The target is a phage tail assembly protein from Alteromonadales, possibly a single domain of it.

Target sequence: MNQKNTSLITMVRAAVELDYPIKRGDKEIKTIELRKPRAGEMRGLSLTDVLQMEFNALNRLLPRITNPALTEAEIMNLDPADLLQIGSEVTSFLLSKKMRGEMNEDVYQSS

Starting binder sequence: SEKKKKKFKKILLRQISINLYLFDKEIEEEAKKPSIKDPEKKERILREAKEVVKQIKVVYEKAKNTDDIDELRELLAEFIELDEEYRELMKQLQ

Here is the predicted structure of the unmutated complex.
């Protein structure tokens, strides 16, 4: 069960464990699954805004691609470190080979 | 844990790099456009935007040189503020 789901992260899905779980009544959301956005989920959004983690862009995108689907209110209240981790997975789905090459001499790819 | 701290640092550095790359490109593209309305204001705004980018580069260097998770979280907060300052400046060009 679990190991096959982990191996799918490198294709079109990723999982993020929150440092600060989201509370929904008696339940807590500790892990968010993200999927690679399709063209429909990018509608109305700028790719560059999403890649830059512009908050309004992320606030509109994340409900469309998270499981469980996060509300805009929940996204607004995320710890900044959790939002950074989530946004990192989104940029991993969307960053083009050209952009990676143009940034390649910086340290973000060093390991 | 050490593994979580190294991952956080890597993610932070990567995101700052992405924003720096995109901001540099945006400034370059705006500088190429003809100054139709107020060229003196545009020149001032782009100069101020470049200064904010320089400050973001300082944050990047500080983040590279620490493994302290509390310092890295403070640098994330500083990056967020500078990112917002850059966006507010660029809105004035629109």
């Amino acid at each position: 069960m679990n190991q096959k789901n982990t191996s799918l992260i490198t294709m079109v899905r990723a999982a993020v464990e929150l440092d600060y779980p989201i509370k929904r009544g008696d339940k807590e959301i500790k892990t968010i699954e993200l999927r690679k956005p399709r063209a429909g989920e990018m509608r109305g959004l700028s790719l560059t805004d999403v890649l830059q983690m512009e908050f309004n862009a992320l606030n509109r995108l994340l409900p469309r691609i998270t499981n469980p689907a996060l509300t805009e209110a929940e996204i607004m209240n995320l710890d900044p470190a959790d939002l950074l981790q989530i946004g990192s997975e989104v940029t991993s789905f969307l960053l083009s080979k050209k952009m990676r090459g143009e940034m390649n001499e910086d340290v973000y790819q060093s390991s | 844990s050490e593994k979580k701290k190294k991952k956080f640092k890597k993610i932070l550095l990567r995101q700052i790099s992405i924003n720096l790359y995109l901001f540099d490109k945006e400034i370059e593209e705006e500088a190429k456009k003809p100054s139709i309305k107020d060229p003196e204001k545009k020149e001032r705004i782009l100069r101020e935007a470049k200064e904010v980018v320089k400050q973001i580069k300082v944050v990047y260097e500080k983040a590279k040189n620490t493994d302290d998770i509390d310092e890295l979280r403070e640098l994330l907060a500083e990056f967020i503020e500078l990112d917002e300052e850059y966006r507010e400046l660029m809105k004035q060009l629109q």

All structures and binding changes described here are a computational model's predictions, not experimental observations.

The first candidate carries R14Y, in the binder's first helix, and is predicted to bind more weakly. The original Arg14 hydrogen-bonds to the target's Thr91 and Ser92 and to the backbone of Ser88, despite lying near the target's positively charged Arg100. Tyrosine makes none of these bonds and only grazes the target's Leu95. A long, flexible hydrogen-bond donor seems to suit this polar patch better than a stiff ring. The starting design remains the parent, the best design so far, on which each new candidate is built.

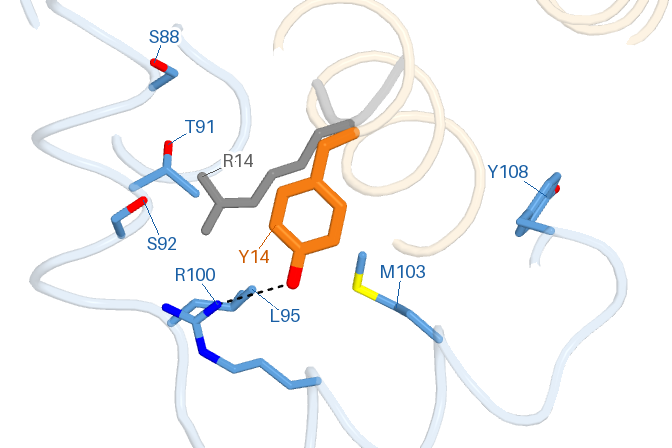
R14Y near the target's Ser88, Thr91, Ser92 and Arg100, with the old side chain gray, the new one orange and target residues blue. Dashes in these pictures mark polar contacts in a single prediction; the text counts only contacts that most of the models share.

With R87F, in the third helix, predicted binding is essentially unchanged. Arg87 lies against the target's Gln52 and Glu54 and hydrogen-bonds to both the side chain and backbone of Gln52. Phenylalanine covers the same residues without the bonds, suggesting that surface contact can do much of this position's work. The mutation is not kept.

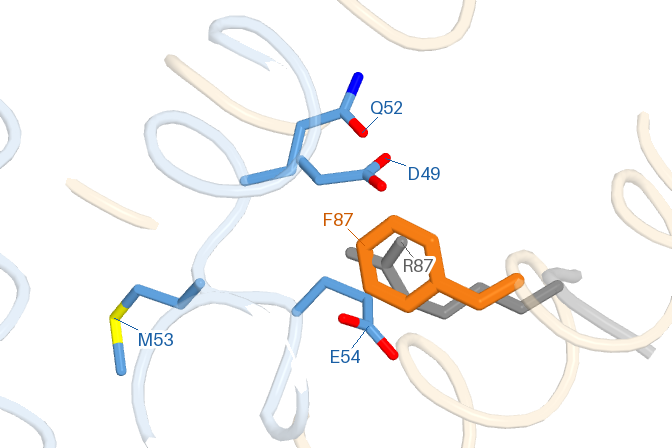
R87F beside the target's Asp49, Gln52, Met53 and Glu54.

Q15S/N19Q/Y21M makes the modelled interaction much weaker. In the parent, Gln15 and Asn19 hydrogen-bond to the target's backbone at Leu51 and Gln52, respectively, while Tyr21 rests on the target's Met99, Glu102 and Met103 and bonds to Glu102. The model cannot place the mutant reliably, so its contacts are unknown. Backbone hydrogen bonds demand an exact reach, which shortening one side chain and lengthening another could spoil, but the three effects cannot be separated.

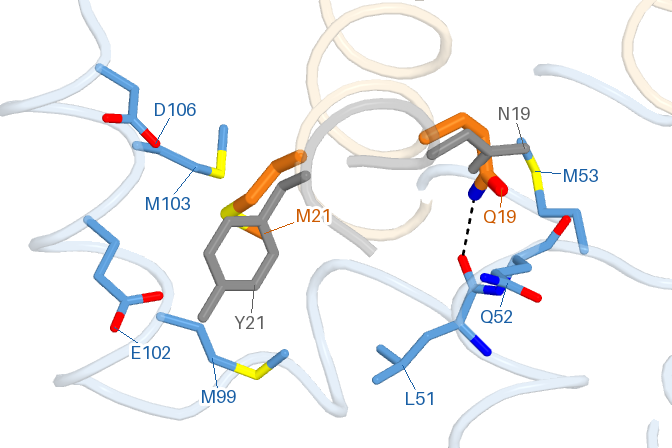
Y21M and N19Q with the target's Leu51, Gln52, Met99, Glu102 and Met103.

For F8Y/R14E/S17Y, predicted binding is reduced. Tyr8 gains a hydrogen bond to the target's Asp19 but gives up the contact Phe8 had with the target's Leu84. Tyr17 reaches much farther than serine, lying against the target's Met103 and Tyr108 and bonding to the backbone of Met103 and Asp106. Glu14, however, loses the arginine's whole hydrogen-bond network. That loss may outweigh the additions, in line with R14Y.

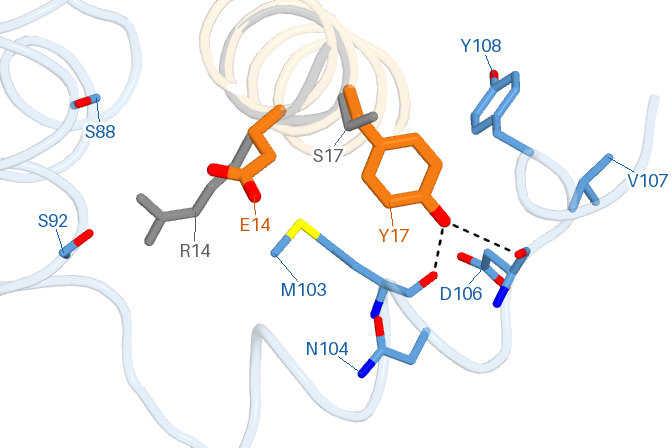
R14E and S17Y near the target's Ser88, Ser92, Met103, Asp106 and Tyr108.

S17N alone leaves the modelled interaction about as strong as before. Ser17 only brushes the target's Met103 and Tyr108, and asparagine settles against the target's Val107 instead. A small added contact with this loop apparently counts for little, and the parent stays.

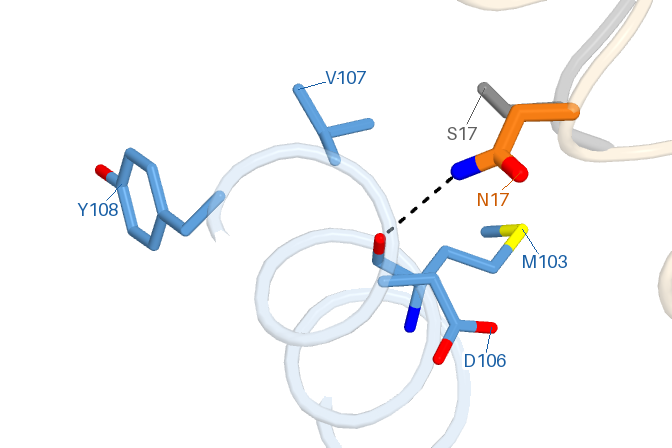
S17N among the target's Met103, Asp106, Val107 and Tyr108.

The candidate L12E/R73A/R87H is predicted to bind far more weakly. Glu12 still meets the target's Leu84, but puts a charge where two leucines had touched. Ala73 cannot make the arginine's salt bridge to the target's Asp79, and His87 hardly reaches the target's Gln52. The binder also moves on the target, and its Asn19 loses the backbone bond to Gln52. Any of the three mutations could contribute.

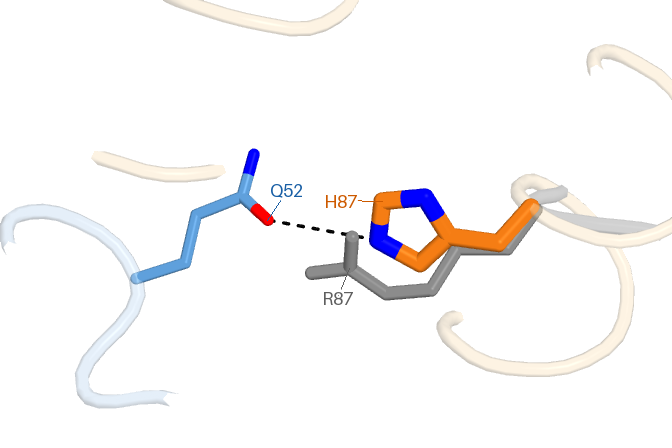
R87H beside the target's Gln52, with the old binder superimposed on the new pose.

Q15L sharply reduces predicted binding. Gln15 sits against the target's Met53 and Leu84 while its amide bonds to the backbone of Leu51. Such hydrophobic neighbors might seem to invite leucine, yet the model finds no dependable placement for the mutant. The likely lesson is that a backbone group within a greasy patch still needs a polar partner. Here a single mutation accounts for the whole loss.

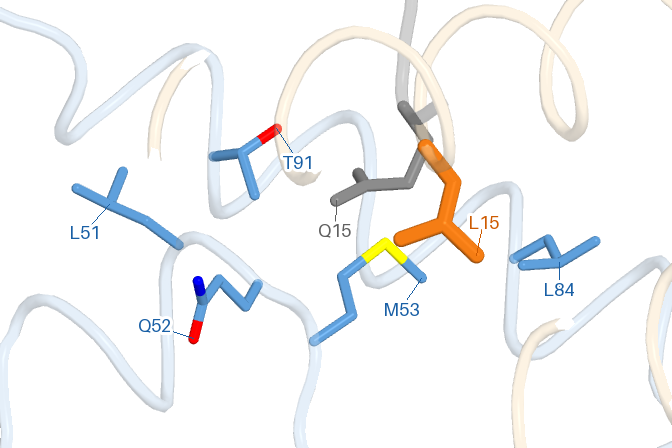
Q15L among the target's Leu51, Gln52, Met53, Leu84 and Thr91.

K10R makes no appreciable difference to predicted binding. Lys10 has only a glancing contact with Ser111 at the end of the target chain, and arginine finds no lasting partner. The swap preserves the charge at a peripheral position, and it is not carried forward.

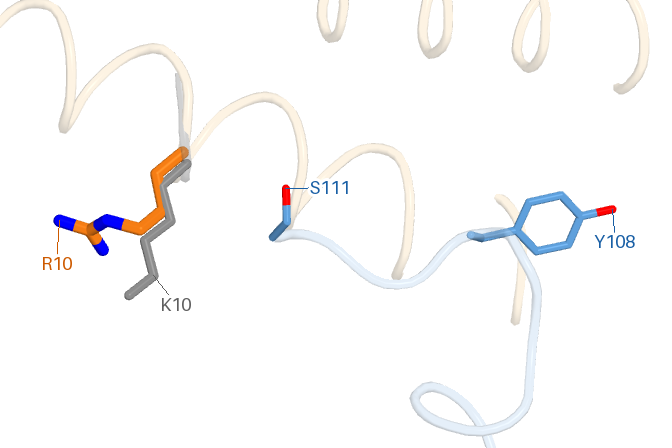
K10R near the target's Tyr108 and Ser111.

Under K4R/K7Q/Q15L, the modelled interaction gets much weaker. In the parent, Lys4 forms a salt bridge with the target's Asp19, and Lys7 just reaches the target's Gln85. The mutant's position on the target is uncertain. Because Q15L does comparable damage alone, we learn only that the other two mutations fail to rescue it.

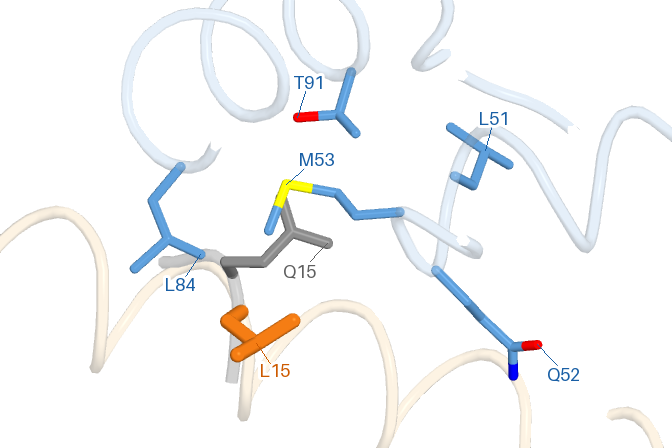
Q15L with the target's Leu51, Met53, Leu84 and Thr91.

With I11T/F23Y/R87F, predicted binding is improved. Thr11 keeps the isoleucine's contact with the target's Leu84 but lets go of Ser88. Tyr23 lies against the target's Gln52 as phenylalanine did, and Phe87 again covers Gln52 and Glu54. Elsewhere, the binder's Glu26 gains a hydrogen bond to Gln52, and its Gln15 gains one to the target's Thr91.

R87F alone was neutral and also produced the Thr91 bond, so the gain probably needs at least one of the other mutations, perhaps through a better fit around Gln52. This candidate becomes the parent.

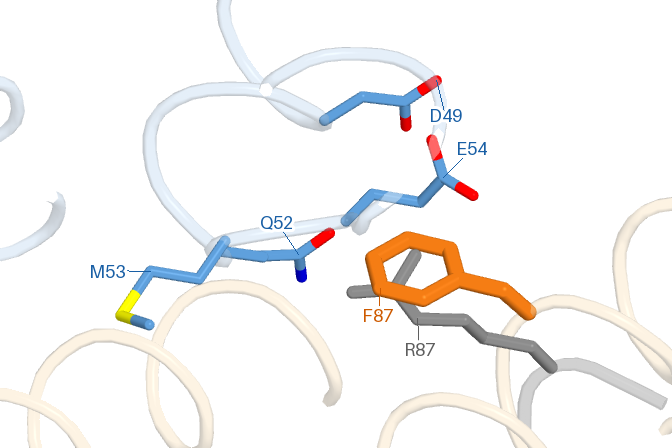
R87F with the target's Asp49, Gln52, Met53 and Glu54.

Built on the new parent, Q15M/S17A/Y21I is predicted to bind much more weakly, and the model settles on no trustworthy complex. Methionine is about as long as glutamine but lacks the amide that bonds to the target's Leu51 and Thr91. Isoleucine likewise cannot replace the bond from Tyr21 to the target's Glu102. Ser17 has no persistent contact to lose, so the other two mutations are the likelier causes.

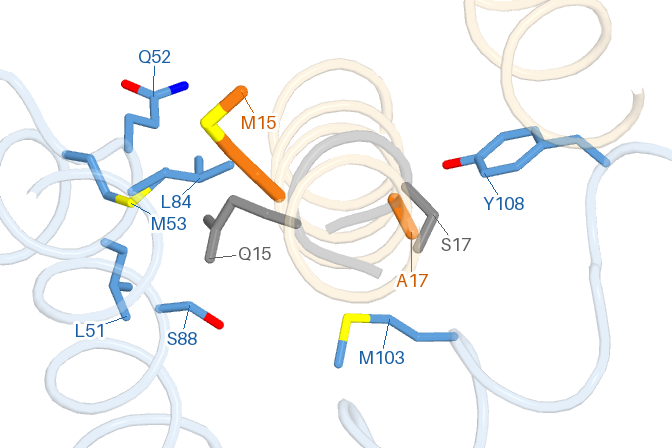
Q15M and S17A near the target's Leu51, Met53, Leu84, Met103 and Tyr108.

R14E/Y21W/R73D/I80R brings a large drop in predicted binding. Trp21 spreads over the target's Met99, Glu102, Met103 and Asp106, with a hydrogen bond to Asp106 in place of the one to Glu102. Arg80 reaches the backbone of the target's Met53. Against these gains, Glu14 loses the bond to the target's Ser92, and Asp73 replaces the partner of the target's Asp79 with a like charge. The two charge reversals are plausible causes, though neither is isolated.

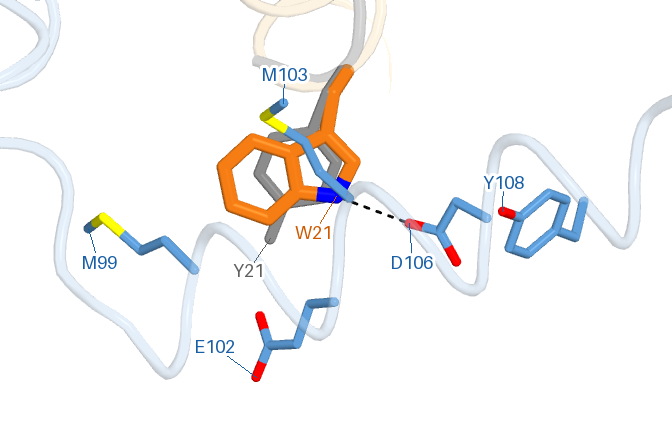
Y21W beside the target's Met99, Glu102, Met103 and Asp106.

The modelled interaction is also far weaker for F8K/Q15L/Y21F/I80L, which cannot be positioned with any certainty. Lysine puts a charge where Phe8 met the target's Ala81 and Leu84, and Phe21 lacks the hydroxyl that bonded to the target's Glu102. Ile80 had only skimmed the target's Pro80. Q15L may be enough to explain the result, so the other mutations cannot be judged.

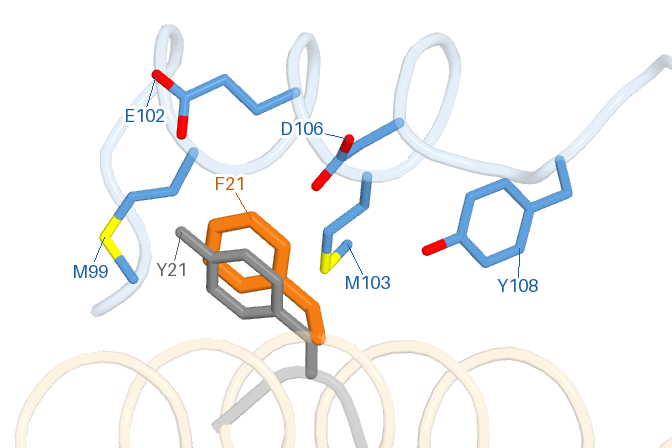
Y21F beside the target's Met99, Glu102, Met103 and Asp106.

For K7F/L12I/E26A, predicted binding is greatly reduced. Phe7 makes fuller contact with the target's Gln85 than lysine did, and Ile12 still touches the target's Leu84. Ala26 loses the glutamate's contact with the target's Thr48 and its hydrogen bond to Gln52, while removing a charge close to the target's Asp49. The lost bond may matter, as may the lower helix propensity of isoleucine, but the contacts do not clearly account for so large a drop.

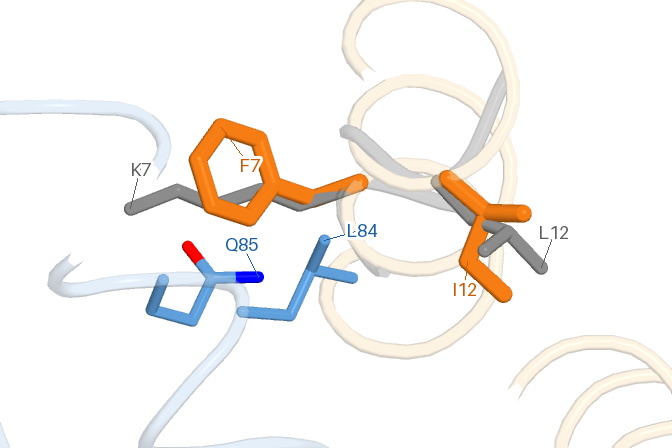
K7F and L12I next to the target's Leu84 and Gln85.

K4R/Y21F/L22I/Y23R is predicted to bind far more weakly, with no reliable complex to inspect. Lys4 has little contact in this parent, but the other mutations alter three consecutive interface residues. Tyr21 bonds to the target's Glu102, Leu22 lies on the target's Leu51 and Gln52, and Tyr23 also meets Gln52. Since Gln15 is intact, it is evidently not enough by itself, and this stretch of helix appears to matter too.

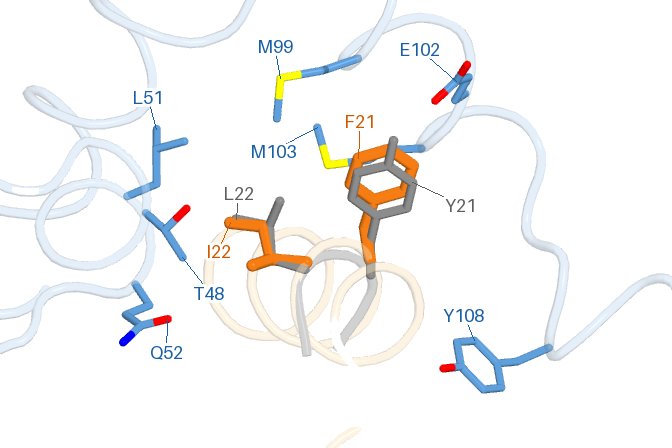
Y21F and L22I with the target's Leu51, Gln52, Glu102 and Met103.

With K4H/L20V/R73A/D83E, the modelled interaction weakens greatly. His4, like the lysine, scarcely meets the target's Asp19, and Val20 picks up contact with the target's Tyr108. Glu83 extends a negative charge to the edge of the target's Glu54, while Ala73 gives up the salt bridge to the target's Asp79. Every candidate that has lost Arg73 has fared much worse, which suggests that the bridge matters, although other mutations were always present.

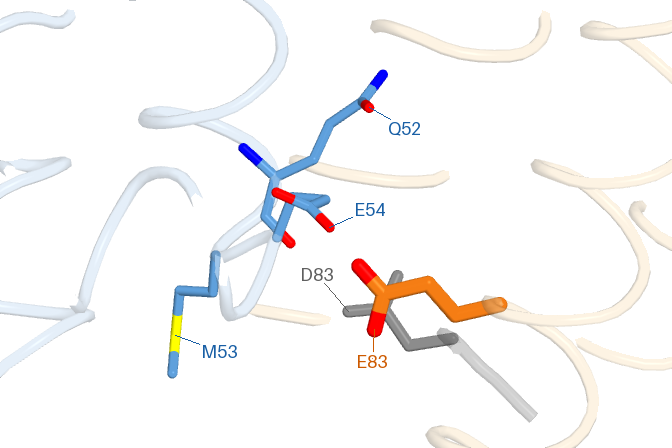
D83E near the target's Gln52, Met53 and Glu54.

The single mutation D83N is predicted to bind more tightly. Asp83 only brushes the target's Gln52 and Met53, and asparagine only brushes Gln52, so direct contact does not explain the gain. One possibility is that removing a negative charge eases repulsion from the target's acidic Asp49 and Glu54. Farther away, the binder's Asp24 gains a hydrogen bond to the target's Tyr108, and its Lys57 comes to rest on the same ring. This candidate is the new parent.

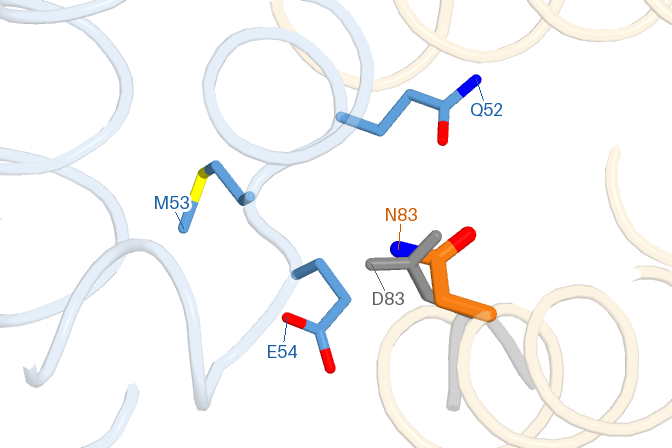
D83N near the target's Gln52, Met53 and Glu54.

K7L/F8N/Y60I/L76W reduces predicted binding. Trp76 keeps the leucine's contacts with the target's Pro80 and Leu84, and adds Met53 and a hydrogen bond to the Pro80 backbone. Leu7 meets the target's Ala81 and Leu84, which Asn8 largely abandons. In the second helix, Ile60 loses the tyrosine's contact with the target's Tyr108 and its bond to the backbone of Gln109. Losing the aromatic residues at binder positions 8 and 60 may cost more than the new contacts return.

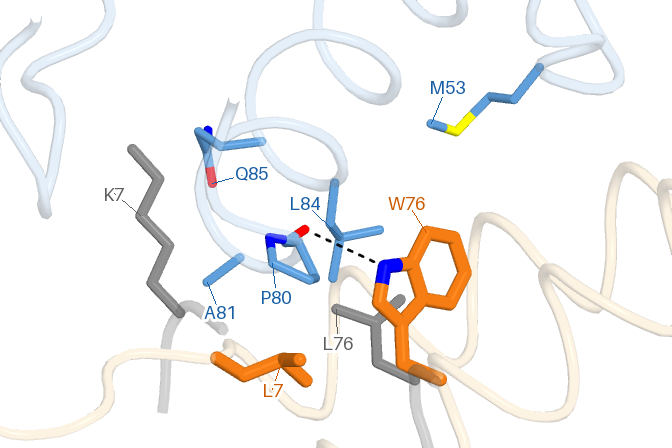
L76W and K7L with the target's Met53, Pro80, Ala81, Leu84 and Gln85.

With S17K/A77N/I80F/M90K, the modelled interaction gets stronger. Where Ile80 hardly reached the target, Phe80 fits against the target's Met53, Pro80, Leu83 and Leu84, a hydrophobic patch well suited to a ring. Lys90 turns a position without regular contacts into a salt bridge with the target's Asp49 and a hydrogen bond to Gln52. Lys17 leans on the target's Met103, and Asn77 grazes Pro80. Phe80 and Lys90 look the likeliest contributors, but neither is tested alone. All four mutations are kept.

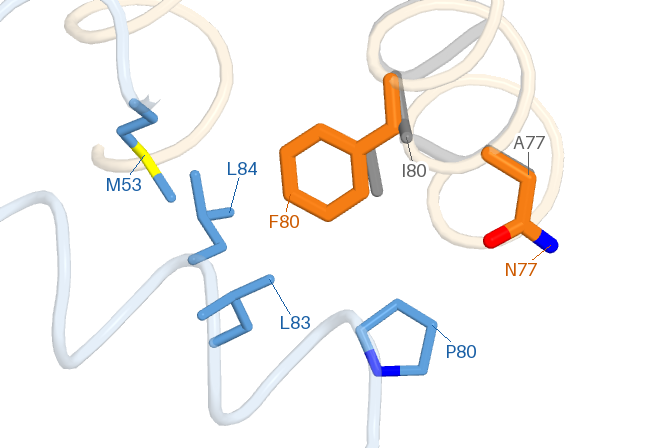
I80F and A77N with the target's Met53, Pro80, Leu83 and Leu84.

That candidate is the best design overall. It carries I11T/S17K/F23Y/A77N/I80F/D83N/R87F/M90K, has a confidently modelled interface, and is predicted to bind much more tightly than the starting design.

Final binder sequence: SEKKKKKFKKTLLRQIKINLYLYDKEIEEEAKKPSIKDPEKKERILREAKEVVKQIKVVYEKAKNTDDIDELRELLNEFFELNEEYFELKKQLQ

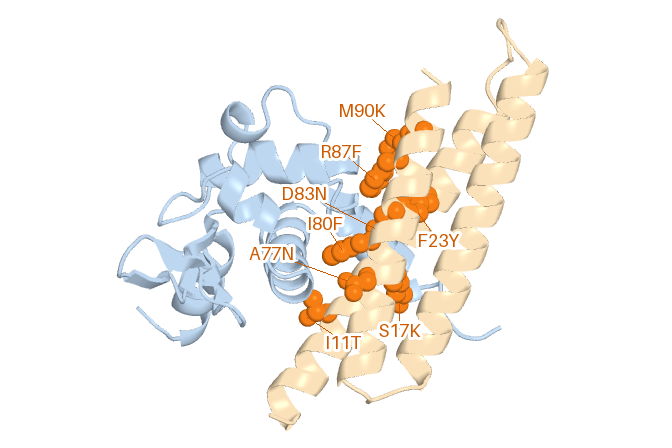
The final complex, with the target pale blue, the binder pale orange and side chains that differ from the start as orange spheres.

For this target, the predictions favor a binder whose first and third helices combine hydrophobic contact with precisely placed polar groups. The clearest preference is for glutamine at binder position 15, bonding to the backbone of the target's Leu51. Arginine is favored at position 14, facing the target's Ser92. Evidence from combined mutations also supports keeping Asn19 for the backbone of the target's Gln52, Tyr21 for its Glu102 and Met103, and Arg73 for its Asp79.

The target's hydrophobic patch around Met53, Pro80 and Leu84 appears to want nonpolar side chains, supplied by the binder's Phe8, Leu12, Leu76 and Phe80. In the best design, the target's Gln52 is surrounded by the binder's Leu22, Tyr23 and Phe87 and hydrogen-bonded by its Glu26 and Lys90. Near the target's Asp49 and Glu54, the predictions favor a neutral amide over aspartate at binder position 83 and, less certainly, a positive charge at 90.

They argue against a hydrophobic replacement for the binder's Gln15, against a ring at position 14, and more tentatively against acidic residues at 12, 14 or 73. Changes at the rim, such as K10R and S17N, do little alone, and new contacts elsewhere repeatedly fail to preserve predicted binding when an established anchor is removed.